Mutating a minibinder against Csm2

The target is the CRISPR system Cms protein Csm2 from Eubacteriales, or possibly one domain of it.

Target sequence: MNRYQGQTGNGYQRQRSNGSKQAAILEAEEIPADYVESAERVMRGLGTEGDNGTLRFKLTTSKIRNIFSMVTDIYNVESRRREPELKQESISALQKMRVRILYDAGREKDAVKSFVEAAHLLQYIKGIGTNREKFINFANYMEALVAYHRYLGGDD

Starting binder sequence: SIDRIRELLRRLKEIFSEDNDNEDWIELLEYFVEFVEEEEEEYEEDDDDDESDEEFEESLREAVVWFLELFGGEGEVERIREILEQ

Predicted complex (target, then binder):
Amino acid sequence: MNRYQGQTGNGYQRQRSNGSKQAAILEAEEIPADYVESAERVMRGLGTEGDNGTLRFKLTTSKIRNIFSMVTDIYNVESRRREPELKQESISALQKMRVRILYDAGREKDAVKSFVEAAHLLQYIKGIGTNREKFINFANYMEALVAYHRYLGGDD
Amino acid sequence: SIDRIRELLRRLKEIFSEDNDNEDWIELLEYFVEFVEEEEEEYEEDDDDDESDEEFEESLREAVVWFLELFGGEGEVERIREILEQ
């Protein structure tokens, strides 16, 4: 009757985090059911007033399209399947995509990093894990982001 | 140099491997090292453009800093930023 294993992990909370940066920044999240409205709010928040009633974005069309292209490459494979888990190739492609996003954000803090943070891309990607349906949901969310970026900015 | 960035990423993997909640981070760092190695091979073959090499190295430096901000905390970010700027 000895289930008691001395639980370790008194998490010494790092005072150095100061609450301004949380270890939970990269926690897995699920995309909300109203993700289209969420995508609109994200893109409106990133834009500033343009001249013709459109928004201006530091995030260029080519930058968001580069990210979306990686998503669609995986989507073209996974949307044809019915298995509950992603193919190993798709799992690897997702990890490479995470790295590419980090790299692009390093190059473009005001454009790419701001977008990735506002859209919770890294949290949602982590939430996919190996789950195929969750990846499909992420792809749909990305499509909505791209659509609103184009719609609100008025130009390519 | 890119060699210093590669070594730094391997050190980060070692540091995070001591934390039992870092399995996803460790895997991501492995892909990050792989990305650096693959991109370095491409840049070495295209030696015609010194601006491209500098841009790649600076982008890697900033990506590492942001990775640390997401996973490691601000004190580690400043230390690593100082190392990368040498």

All structures and binding effects here are model predictions, not experimental findings.

Tyr43Thr/Phe71Ser is predicted to leave the binder about as sticky toward the target as the starting design. Tyr43, on helix 2, only grazes target Tyr103, while Phe71, on helix 3, rests against target Leu26. Neither replacement keeps its contact, but the binder shifts, bringing its Trp25 to target Leu26 and its Ala63 to target Leu102, which may compensate. The starting design remains the parent sequence.

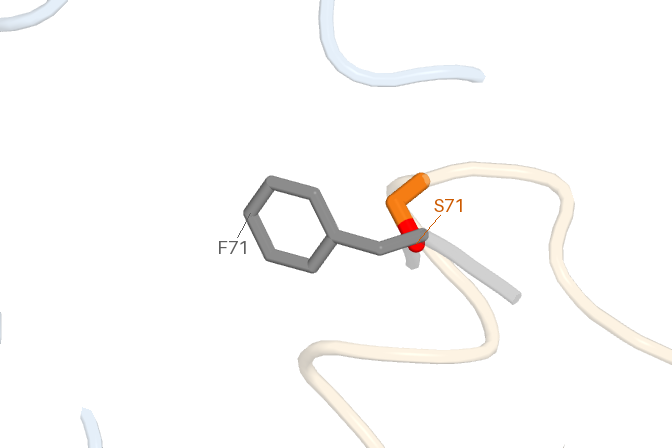
Phe71Ser, with the old binder laid onto the new pose and no target residue near enough to draw; close-ups show old side chains in gray, new ones in orange and target residues in blue. Here and below, any dashes link polar atoms that lie close in one sampled model; the text counts only contacts that most of the models share.

Under Glu62Met/Leu68Trp, the modelled interface becomes weaker. On helix 3, Met62 still lies against target Gly106 and Lys109, but being uncharged it cannot keep the glutamate's salt bridge to that lysine. Position 68 stays off the target, so the lost charge pair is a plausible cause.

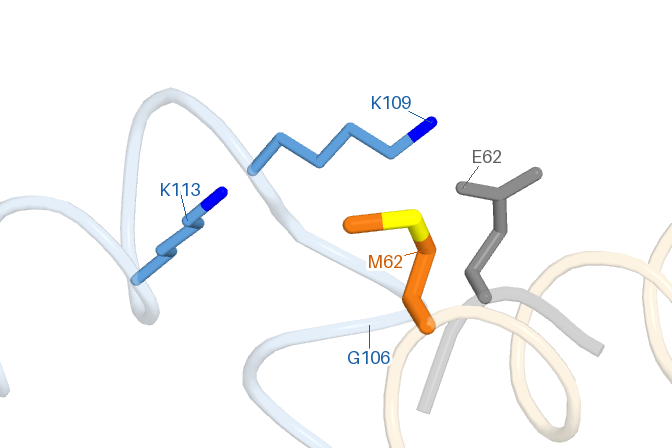
Glu62Met beside target Gly106, Lys109 and Lys113.

Glu62Gly/Arg81Lys makes for a worse predicted binder. Glycine gives up the salt bridge to target Lys109 and only brushes target Gly106, while position 81, on helix 4, is away from the interface. Glycine can also loosen a helix, though neither mutation is tested alone.

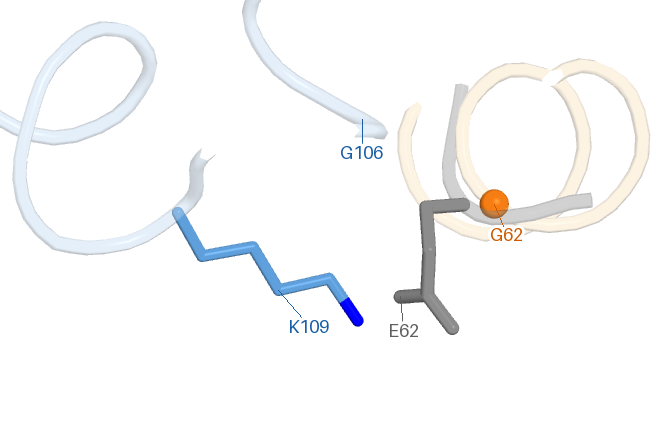
Glu62Gly beside target Gly106 and Lys109.

With Trp66Tyr/Phe71Tyr, the binder likely ranks alongside the parent sequence, which is retained. Trp66, on helix 3, covers target Leu102, Ala105, Lys113, Val116 and Leu122. The smaller tyrosine loses Val116 and Leu122 but hydrogen-bonds to target Glu117, perhaps an even trade. Tyr71 only skims the area around target Leu26.

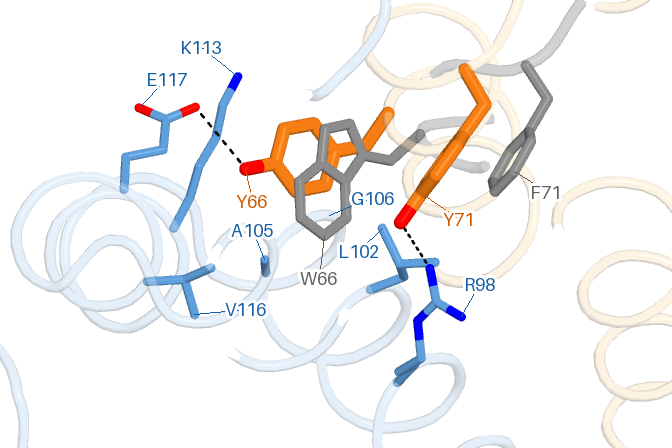
Trp66Tyr/Phe71Tyr among target Arg98, Leu102, Ala105, Lys113, Val116 and Glu117.

Trp25Phe/Ser59Tyr renders the binder no more or less sticky in the prediction. Position 25, on helix 2, has no lasting contact either way, and Tyr59, on helix 3, meets the same target Tyr103 and Arg107 as the serine. Binder Glu34 gains a salt bridge to target Lys96 while binder Glu62 loses some packing. The parent sequence stands.

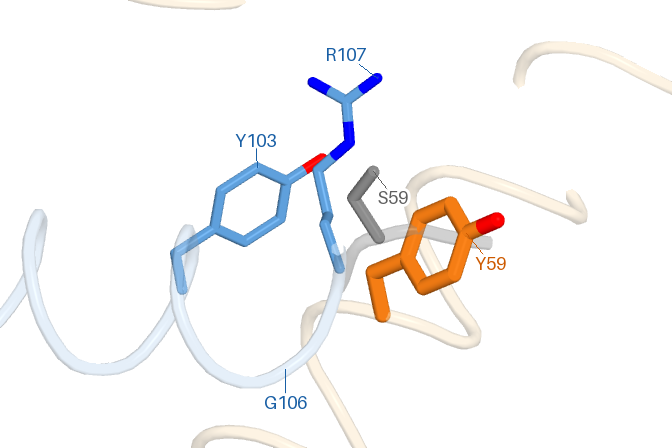
Ser59Tyr beside target Tyr103, Gly106 and Arg107.

Under Phe32His/Leu60Arg, the interface is expected to become much weaker, and the binder cannot be placed reliably. In the parent sequence, Phe32 on helix 2 touches target Val99, and Leu60 on helix 3 touches target Tyr103. Polar or charged side chains probably suit this hydrophobic patch poorly, though either mutation could be responsible.

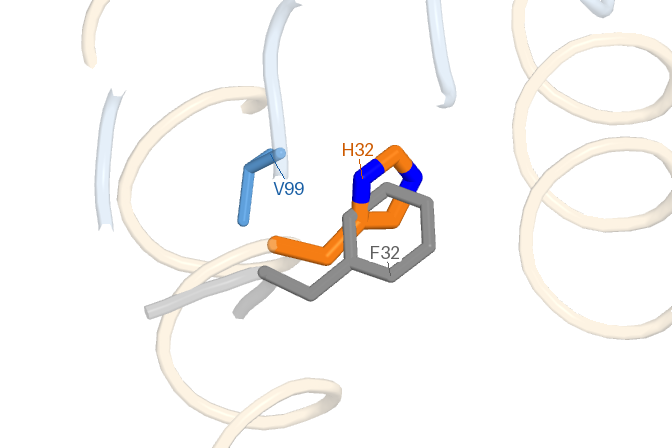
Phe32His near target Val99, with the variant laid onto the earlier pose.

Tyr31Leu/Trp66Tyr makes for a worse binder in the model. Tyr31, on helix 2, lies along target Ser92, Gln95 and Lys96 and hydrogen-bonds to the serine. Leucine, shorter and lacking a hydroxyl, keeps only Gln95. Tyr66 makes no hydrogen bond to target Glu117 this time, so both positions may contribute.

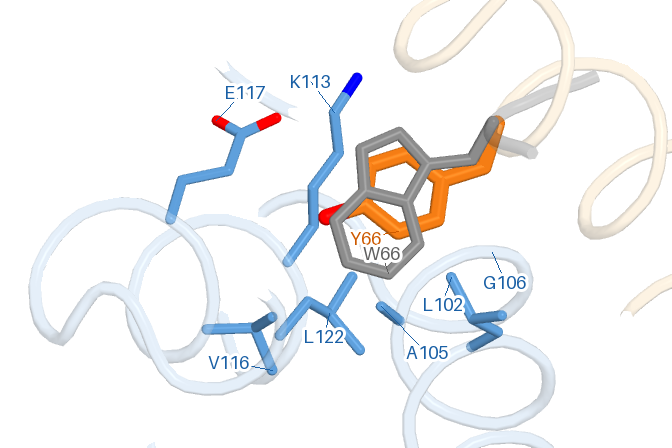
Trp66Tyr among target Leu102, Ala105, Lys113, Val116, Glu117 and Leu122.

With Asp24Pro/Phe35Gln, the binder likely ranks far below the parent sequence, and no dependable complex emerges. Both sites are on helix 2, where Asp24 pairs with target Arg98 and Phe35 spans target Val99, Arg100 and Tyr103. Proline removes the charge and may distort the helix, while glutamine replaces a broad hydrophobic ring with a polar group.

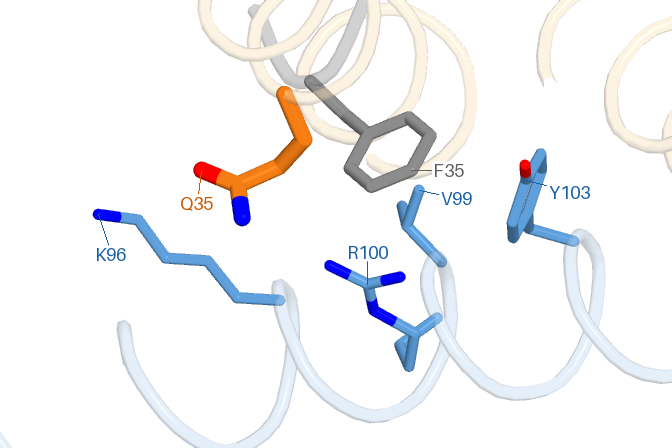
Phe35Gln near target Lys96, Val99, Arg100 and Tyr103, with the variant laid onto the earlier pose.

Asp53Tyr/Trp66Tyr is predicted to make the binder much stickier. Tyr66 hydrogen-bonds to target Glu117 while holding target Leu102, Ala105, Lys113 and Leu122, and binder Trp25 and Ala63 reach target Leu26 and Tyr103. Position 53, on helix 3, stays off the target. Since earlier Tyr66 variants brought no gain, Tyr53 may help indirectly, but the contacts do not show how. This variant becomes the parent sequence.

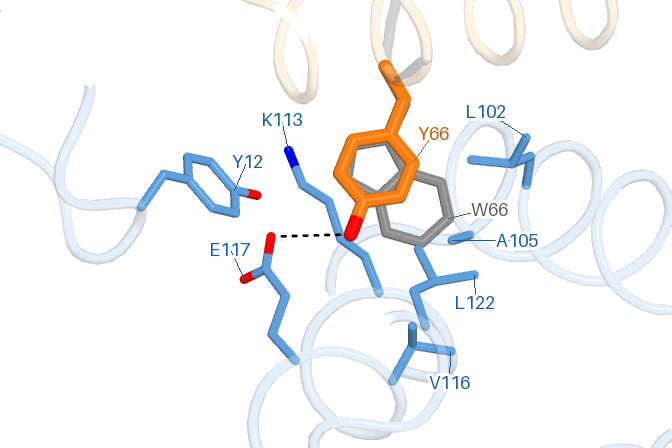
Trp66Tyr among target Leu102, Ala105, Lys113, Val116, Glu117 and Leu122.

Under Leu70Asn/Phe71Tyr, the computed interface becomes much weaker. Leu70, on helix 3, now nestles against target Leu26 and shares a backbone hydrogen bond with it, whereas polar asparagine only skims that loop. Tyr71 picks up target Leu26 and a hydrogen bond to target Arg98, apparently too little to make up the difference.

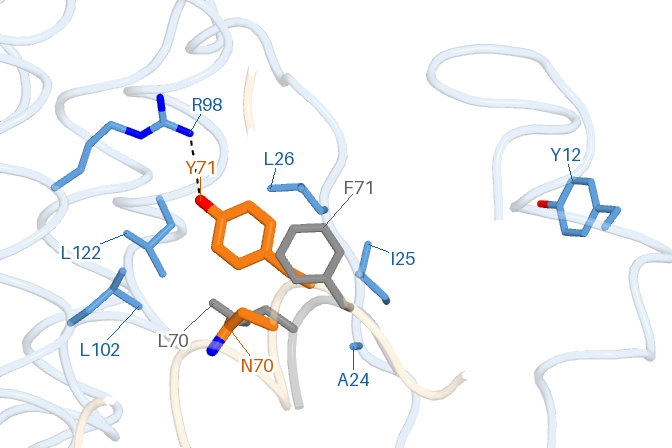
Leu70Asn/Phe71Tyr near target Ala24, Ile25, Leu26, Arg98 and Leu122.

Leu9Ala/Asp19Leu makes for a far worse predicted binder. Neither position 9, on helix 1, nor position 19, in a loop, contacts the target, yet binder Leu70 loses its packing against target Leu26. The contacts explain little here; the binder's own fold may be disturbed.

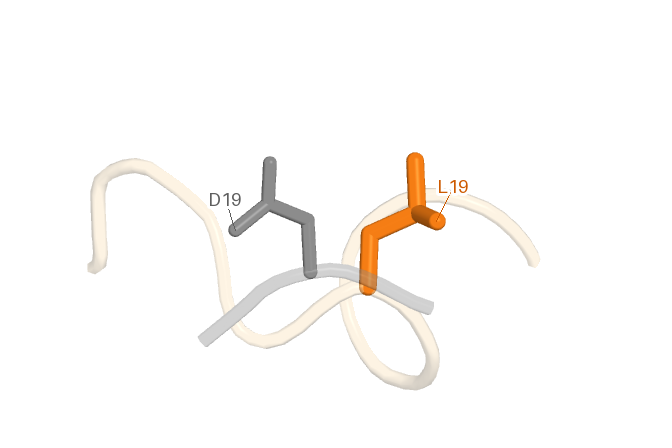
Asp19Leu, with the old binder laid onto the new pose and no target residue near enough to draw.

With Asn22Asp/Ser59Gly, the binder likely ranks below the parent sequence. Asp22, in a loop, adds a salt bridge to target Lys126, but Gly59 keeps only faint contact with target Tyr103 and Arg107. Serine and tyrosine both reached those residues, so having no side chain here may cost more than the new charge pair returns.

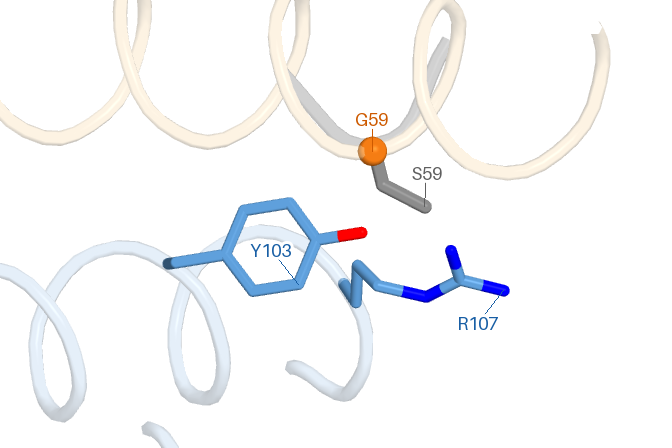
Ser59Gly beside target Tyr103 and Arg107.

Asp24Asn/Glu34Asp renders the binder much less sticky in the prediction. In this parent sequence, Asp24 forms salt bridges with target Arg98 and Lys126, and asparagine, similar in shape but neutral, loses both. Glu34, on helix 2, gives up only a glancing contact with target Lys96, making the charge at position 24 the likelier explanation.

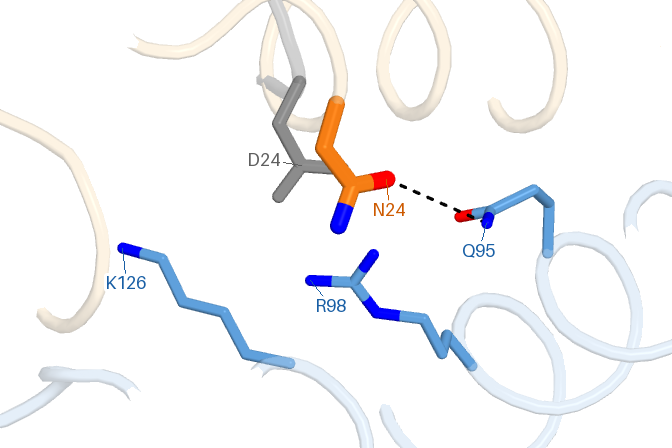
Asp24Asn near target Gln95, Arg98 and Lys126.

Under Phe35Leu/Gly72Gln, the modelled interface becomes much weaker. Leu35 reaches the same target Val99, Arg100 and Tyr103, but the binder moves and its Tyr31 loses the hydrogen bond to target Ser92. Gln72 only grazes target residues 21 to 23. Leucine may fill the site less well than a ring, or the binder's loop may need glycine's flexibility.

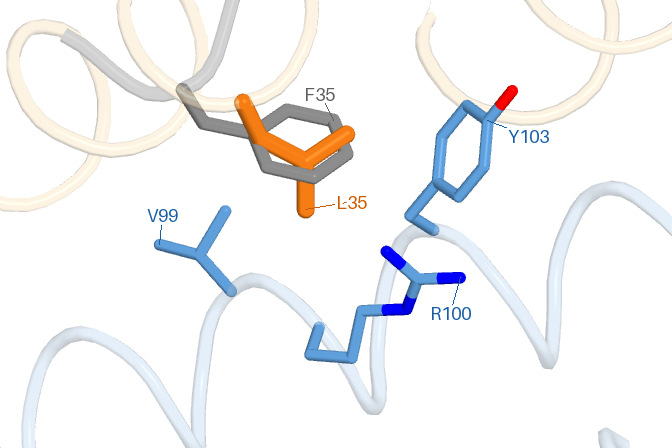
Phe35Leu against target Val99, Arg100 and Tyr103.

Leu60Tyr/Tyr66Lys makes for a far worse predicted binder, with no trustworthy placement on the target. Lysine removes the ring that covered target Leu102 and Leu122 and would bring a positive charge near target Lys113. Leu60 only brushes target Tyr103 in this parent sequence, but a bulkier residue there could crowd the binder's helices.

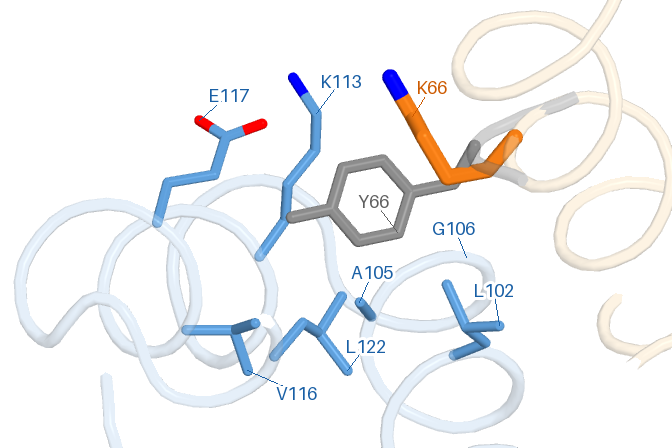
Tyr66Lys among target Leu102, Ala105, Lys113, Val116, Glu117 and Leu122.

With Trp25Val/Glu62Gly, the binder likely ranks above the parent sequence. Val25 lets go of target Leu26, Gly62 gives up the salt bridge to target Lys109, and binder Asp24 loses target Lys126. However, the binder resettles with its Leu70 against target Ile25 and its Phe71 against target Leu26. Glu62Gly was part of a worse variant earlier, so any benefit probably depends on this new fit. Both mutations are kept.

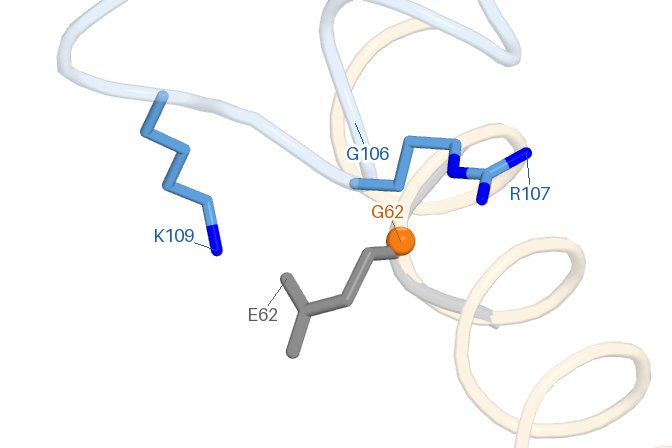
Glu62Gly beside target Gly106, Arg107 and Lys109.

The best design overall carries Trp25Val/Asp53Tyr/Glu62Gly/Trp66Tyr and is predicted to bind far better than the start, with a confidently modelled interface.

Final binder sequence: SIDRIRELLRRLKEIFSEDNDNEDVIELLEYFVEFVEEEEEEYEEDDDDDESYEEFEESLRGAVVYFLELFGGEGEVERIREILEQ

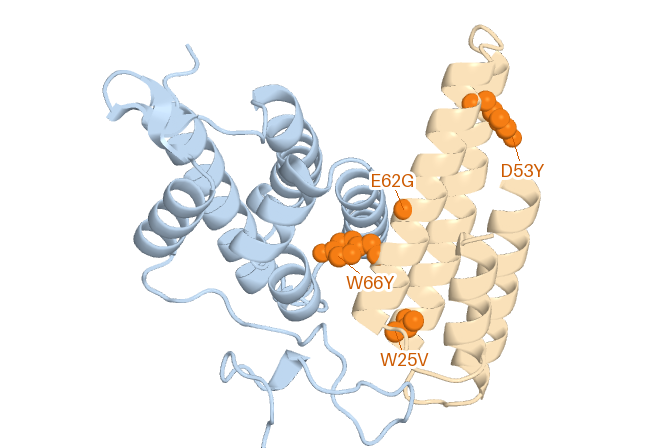
The final complex, with the target pale blue, the binder pale orange and side chains that differ from the start as orange spheres.

The predictions favor a hydrophobic center, with binder Phe32, Phe35, Phe56, Leu60 and Phe67 covering target Val99, Leu102 and Tyr103. They favor an aromatic ring at binder position 66, where tyrosine can also bond to target Glu117, and tyrosine at 31 for target Ser92. At the edges, they favor an acid at binder position 24 facing target Arg98 and leucine at 70 against the target's Ile25 and Leu26 loop. Binder Glu39 and Glu69 add salt bridges to target Arg100 and Lys113, while the one from position 62 can be spared in the final pose.

Because every mutation came with a partner, individual effects remain inferences. The predictions argue against polar or charged replacements at binder positions 32, 35, 60 and 70, lysine at 66, glycine at 59 and losing the charge at 24. They also caution against assuming that residues away from the interface are free to change.